Side chain changes in a minibinder against Phage Tail Protein X

A histidine on a loop of Phage Tail Protein X is the landmark of this site, offering a binder both a ring to lean on and nitrogens for hydrogen bonding. Hydrophobic residues flank it, and nearby helices add acidic side chains. The binder is an 87-residue helical miniprotein. All structures and effects here are computed, by comparing predicted interfaces, and none is measured.

Target sequence: MIYTTISGDTFDQIAKKELGSERYTGELLDANPEHLHTVIFSAGQELTIPELNNEDDSSSSLPPWKRGDN

Starting binder: SMMLEAAVEQLIDIMEKSPEPGSLIAYLVRILAKENDERMMRRAFEEVRERGMSRVTVDEIKWLVEKYGSEEKKKVLRIAKEVMGVN

Backbone model:
């Protein structure tokens, strides 16, 4: 799925609004390695929004508030 | 590189403005660990120190190392402690 950025977007904000939590910032970064060094987006950049396999992520031992740290 | 330095500076700016910077600190660690450039790590942590974020930053990196234990993150933590003078 493709997300088109707005001016001032950051990876953690996009993870929150498109994936449900900042905890998925790492997964979003992994899906967009060419943008690792783009911290503040201009409008109109296209990012891949990964499909999260939440039913299969039963091994997640993290408290919900710590999952976005990786 | 100029791109890496700009990215790190921008990220530290956002960290300073964030009331809950944990995921941003983890993002910074990801950049620094991937680039594995000790000069850049020291410069980043000098800037973090100057902005008064030493304790929160070291505490978050310690948590990441305890959880994941990677050698790359341990190096980042060692340099953070050295530069910022926090245990």
């Amino acid at each position: 799925m493709i997300y088109t950025t707005i001016s001032g977007d950051t990876f953690d904000q996009i993870a929150k609004k498109e994936l449900g939590s900042e905890r998925y910032t790492g997964e979003l970064l992994d899906a967009n390695p060419e943008h690792l060094h783009t911290v503040i987006f201009s409008a109109g950049q296209e990012l891949t929004i990964p499909e999260l396999n939440n039913e299969d992520d039963s091994s997640s031992s993290l408290p919900p508030w710590k999952r976005g740290d990786n | 590189s100029m791109m890496l330095e700009a990215a790190v500076e921008q990220l530290i700016d956002i960290m300073e403005k964030s009331p809950e910077p944990g995921s941003l600190i983890a993002y910074l660690v990801r950049i620094l660990a991937k680039e594995n450039d000790e000069r850049m790590m020291r410069r980043a942590f000098e800037e973090v120190r100057e902005r008064g974020m030493s304790r929160v930053t070291v505490d978050e990196i310690k948590w990441l190392v305890e959880k994941y234990g990677s050698e790359e993150k341990k190096k980042v933590l060692r340099i953070a402690k050295e530069v910022m003078g926090v245990n």

At the start, binder helix 1 lies along target His37, Val39 and Ile40, while helix 2 runs from target Asp12 and Glu22, past Phe11 and Leu29, to Leu36. Each mutant is made from and compared with the parent sequence, meaning the best design so far.

E35V is predicted to be damaging. Binder Glu35, on helix 2, hydrogen bonds to target His37. Valine's short, nonpolar side chain cannot do that, which may be why this mutant has no reliable placement on the target.

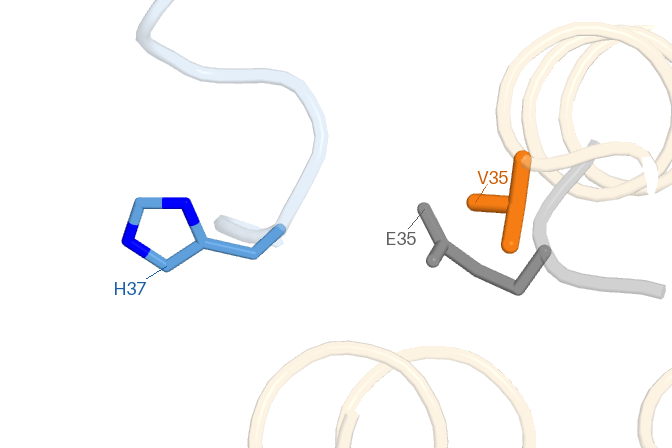
E35V beside target His37, with the old side chain in gray, the new one in orange and the target in blue. These views use one predicted model apiece and draw its polar contacts as dashes; some don't hold up in repeat predictions, and the text doesn't count them.

With S23K, the modelled interaction gets much weaker. Binder Ser23, also on helix 2, rests against target Glu22. Lysine might seem a natural partner for that acid, but the binding mode becomes uncertain, suggesting that room matters more here than charge.

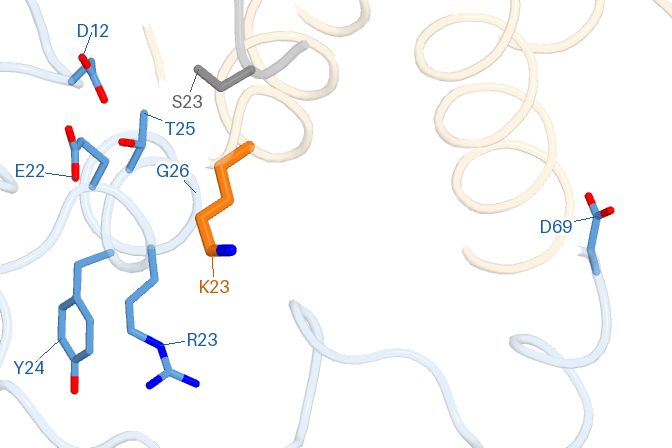
S23K with nearby target residues, including Asp12, Glu22, Arg23 and Thr25.

Y27L is expected to reduce affinity sharply. From helix 2, binder Tyr27 lies against target Phe11 and Leu29 and hydrogen bonds to the backbone of target Leu36 and Thr38. Leucine gives no convincing complex, probably because it has neither the reach nor a polar tip for that backbone.

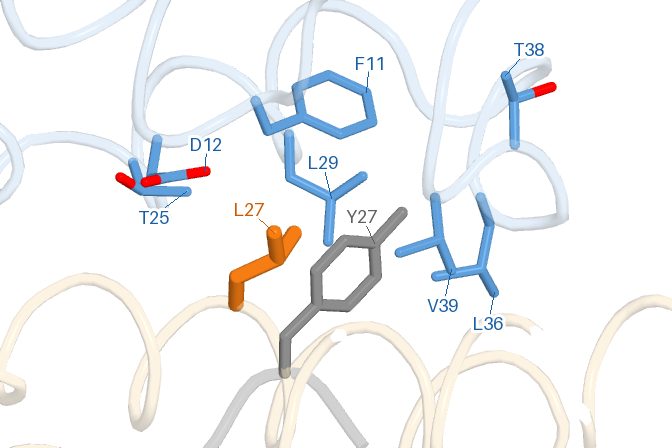
Y27L among target residues including Phe11, Leu29, Leu36 and Thr38.

E72A is predicted to be tolerated, with no real change. Neither glutamate nor alanine at this helix 5 position keeps up a contact with the target, and the substitution is not carried forward.

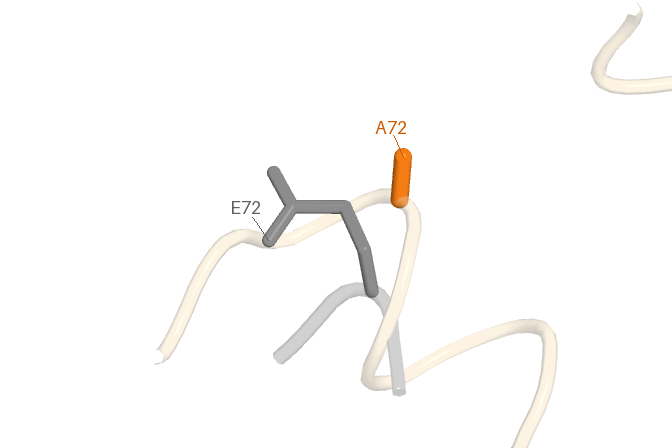
E72A, with no target residue close enough to draw.

For S23Q, the predicted effect is strongly negative. Where serine fits against target Glu22, glutamine leaves the binder without a well-defined position. Since glutamine is neutral, the likelier problem is the extra length it shares with lysine.

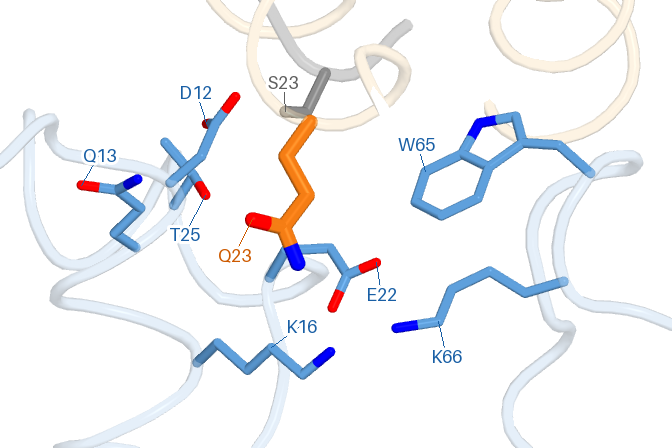
S23Q and target neighbours including Asp12, Glu22, Thr25 and Trp65.

R30P decreases predicted affinity by a large margin. Binder Arg30 stretches over target Gly26 and Leu29 and forms a salt bridge with target Asp30. Proline cannot cover that ground and, lacking a backbone NH, may also distort helix 2. No dependable complex emerges to separate these explanations.

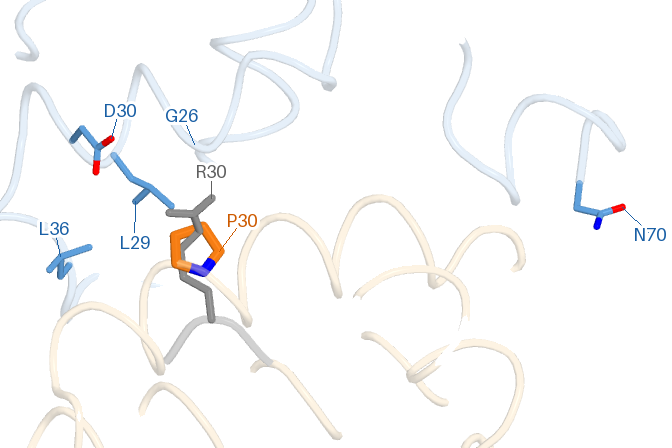
R30P facing target Gly26, Leu29, Asp30 and Leu36.

V56S leaves predicted affinity about where it was. This helix 4 position has no lasting contact with the target as either valine or the more polar serine, so the parent sequence stays as it is.

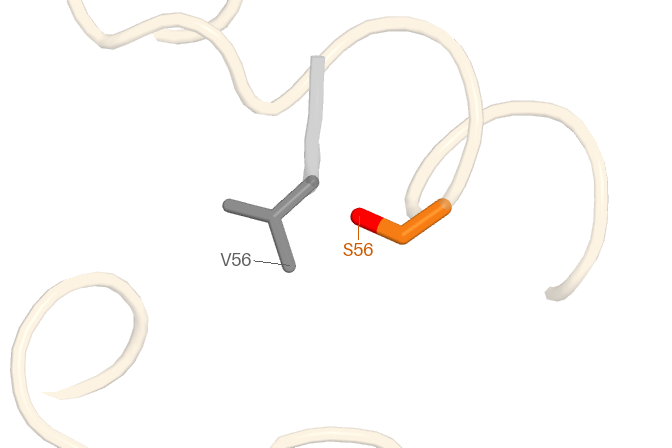
V56S, with no target residue within drawing range.

The modelled interaction gets weaker with L24I. Binder Leu24, on helix 2, touches target Asp12, whereas the isoleucine mutant cannot be placed with confidence. Branching next to the backbone may fit the helix less well, but the contacts do not settle the cause.

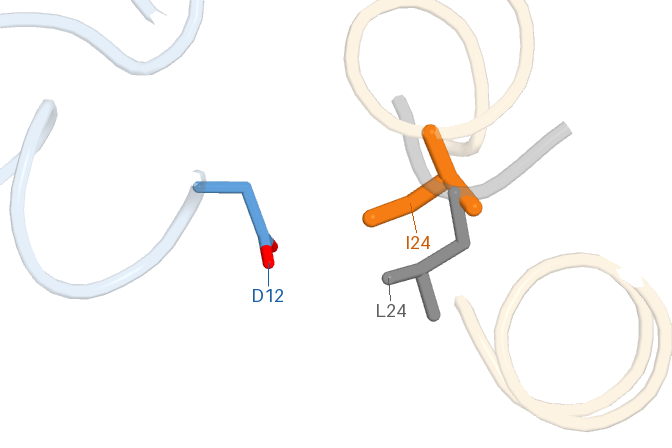
L24I next to target Asp12.

R30Q is predicted to be very damaging. Glutamine suits a helix, yet the complex is again poorly defined, so helix disruption is unlikely to be the whole story at this position. The side chain may be too small to cover target Gly26 and Leu29 while also reaching Asp30.

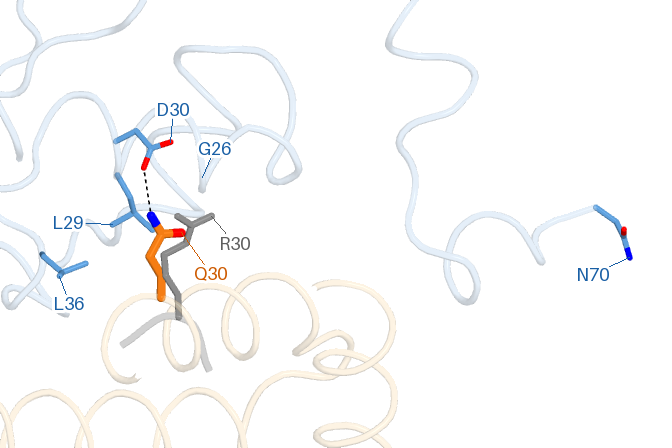
R30Q opposite target Gly26, Leu29, Asp30 and Leu36.

Y27N has a strongly negative predicted effect. Asparagine can hydrogen bond, but it is probably too short to extend past target Phe11 and Leu29 to the loop backbone that tyrosine engages. The mutant's own contacts are too uncertain to read.

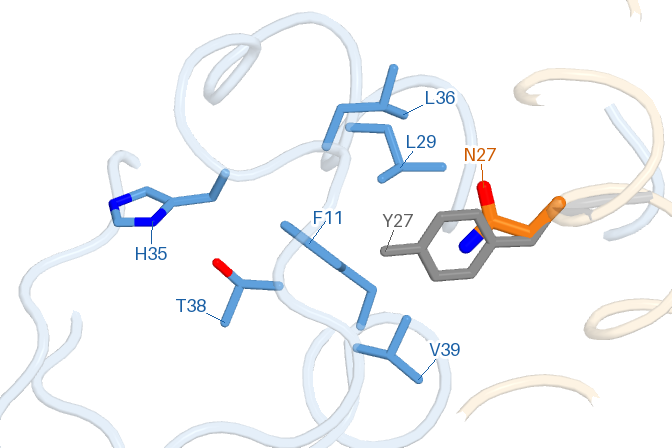
Y27N laid onto the parent sequence's pose, near target Phe11, Leu29, Leu36 and Thr38.

S23R is expected to reduce affinity greatly. Serine's contact with target Glu22 gives way to an uncertain arrangement, as it does with lysine and glutamine. The pattern suggests that long side chains do not fit here, even with a complementary charge.

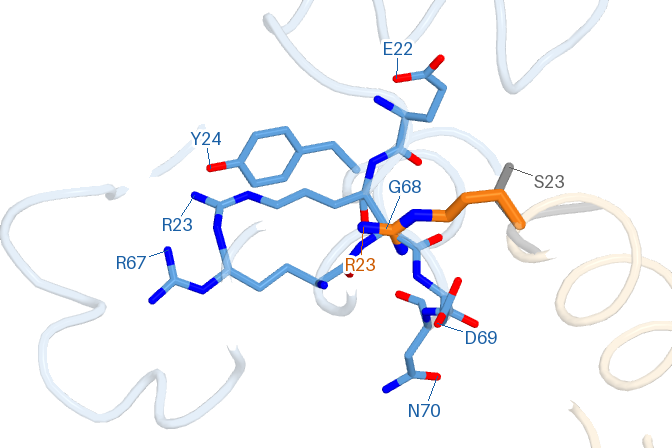
S23R overlaid on the parent sequence's pose, with target residues including Glu22, Arg23 and Tyr24.

With Q10W, predicted affinity decreases steeply. Binder Gln10, on helix 1, sits against target Val39. Tryptophan could in principle offer valine more hydrophobic surface, but no trustworthy placement results, perhaps because the rigid indole is too bulky.

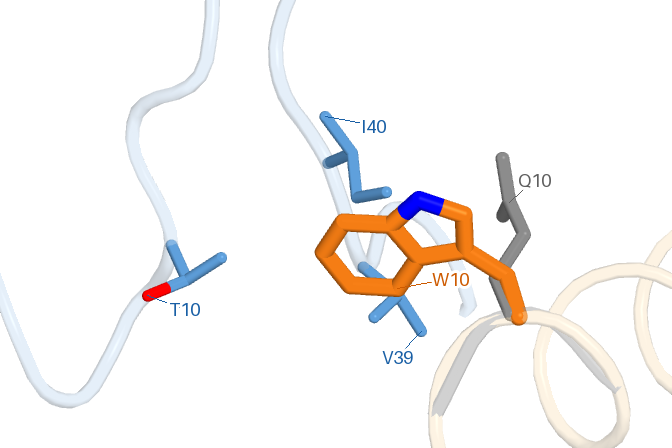
Q10W superimposed on the parent sequence's pose, beside target Thr10, Val39 and Ile40.

Y27Q is predicted to be advantageous. Glutamine keeps tyrosine's packing against target Phe11 and Leu29 and its hydrogen bonds to the backbone of Leu36 and Thr38. Being one methylene longer than asparagine, and polar where leucine is not, it appears to supply the necessary reach and chemistry with less bulk than a ring. Elsewhere, binder Ser23 now touches target Thr25 and binder Arg30 touches target Leu36, while binder Leu24 leaves target Asp12 and binder Glu35 loses its bond to target His37. Y27Q joins the parent sequence.

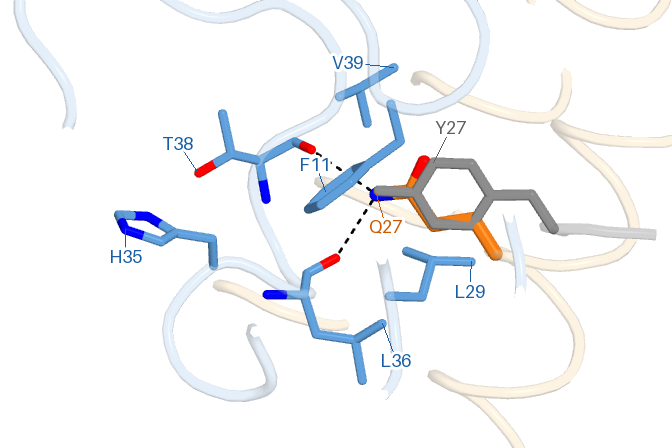
Y27Q surrounded by target Phe11, Leu29, His35, Leu36, Thr38 and Val39.

I31W makes the modelled interaction much weaker. Binder Ile31, a helical turn beyond Gln27, leans on target Leu36. With tryptophan the binder finds no clear seat, plausibly because the large ring crowds the loop that Gln27 holds.

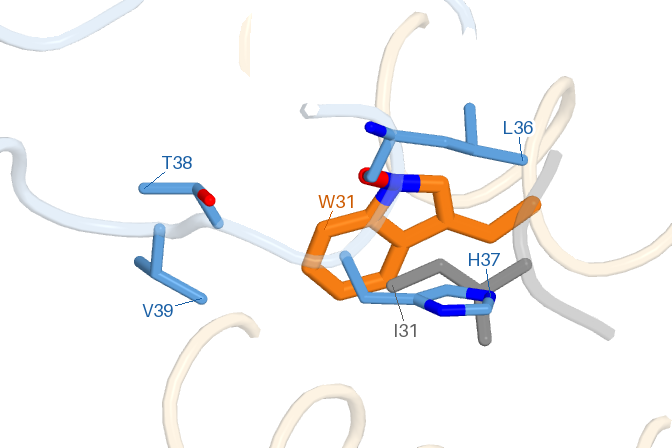
I31W alongside target Leu36, His37, Thr38 and Val39.

L4A is expected to enhance affinity. Binder Leu4, on helix 1, presses against target His37, which alanine only grazes. Binder Ile31 now reaches that histidine, and binder Ser23 exchanges its contact with target Thr25 for one with Glu22 and a hydrogen bond to Asp12. Binder Arg30 lets go of target Leu36. Trimming the side chain may let helix 2 settle more favorably, and L4A is carried forward with Y27Q.

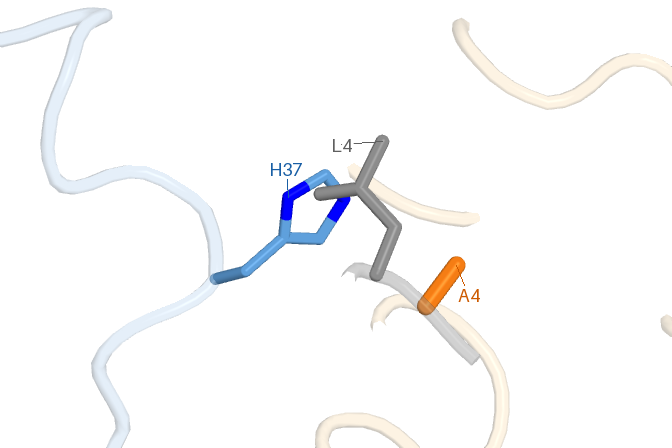
L4A beside target His37.

The predicted effect of R49K is neutral. The substitution preserves a positive charge on helix 3, where neither side chain consistently meets the target. The parent sequence keeps Arg49.

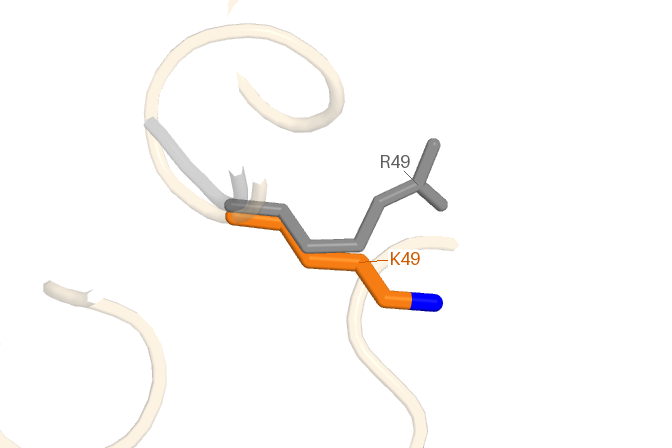
R49K, with no target residue near enough to show.

With R30Y, predicted affinity increases. Tyrosine gives up the salt bridge to target Asp30 but hydrogen bonds to that residue and packs against it. It still covers target Gly26 and Leu29, and adds a hydrogen bond to the Gly26 backbone. A flat ring suits the open surface over a glycine, so coverage and a far-reaching polar tip seem more important than charge. Binder Ala4 also closes on target His37, binder Ala26 meets target Thr25, and the backbone of binder Gly22 hydrogen bonds to target Trp65, while binder Trp63 parts from target Leu62. The substitution is kept.

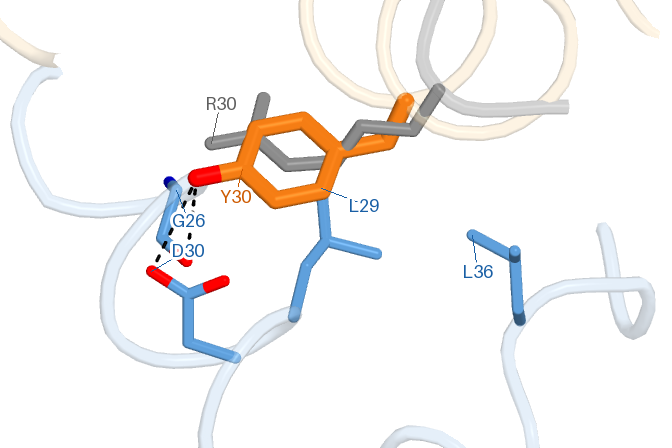
R30Y with target Gly26, Leu29, Asp30 and Leu36.

The best design overall combines L4A, Y27Q and R30Y. Its interface is confidently predicted, and the modelled interaction is much stronger than at the start.

Final binder: SMMAEAAVEQLIDIMEKSPEPGSLIAQLVYILAKENDERMMRRAFEEVRERGMSRVTVDEIKWLVEKYGSEEKKKVLRIAKEVMGVN

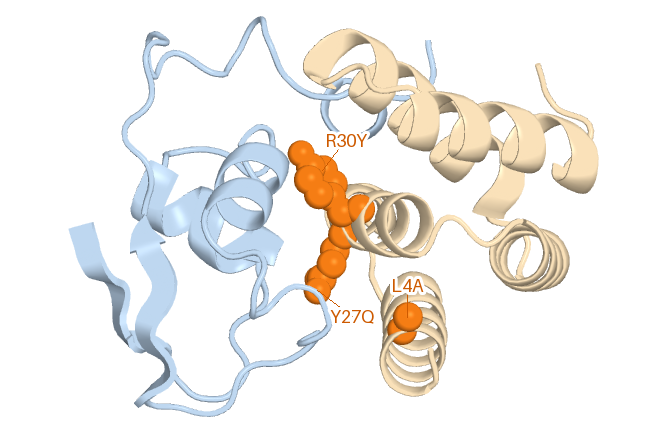
The whole final complex, with the target in pale blue, the binder in pale orange and the side chains changed by L4A, Y27Q and R30Y as orange spheres.

Against this target, the predictions favor an interface centred on binder helix 2. Position 27 needs a side chain long enough to pass target Phe11 and Leu29 and polar enough to bond to the backbone of Leu36 and Thr38, with glutamine the best of those tried. Position 30 does best with tyrosine, which covers target Gly26 and Leu29 and reaches Asp30. Around them, modest sizes are preferred: serine at 23, isoleucine at 31, alanine at 4 and glutamine at 10. Binder Leu24 and Glu35 also beat their beta-branched replacements, though these were tested only in the starting design.

In the final model, binder Glu20, Asp59, Glu60 and Trp63 additionally meet the target stretch from Pro63 to Lys66, and binder Lys67 and Tyr68 engage target Glu27, but no mutant tests their importance. Substitutions away from the interface, at 49, 56 and 72, make little predicted difference. The predictions argue against long side chains at 23, tryptophan at 10 or 31, short or nonpolar residues at 27, and proline or glutamine at 30.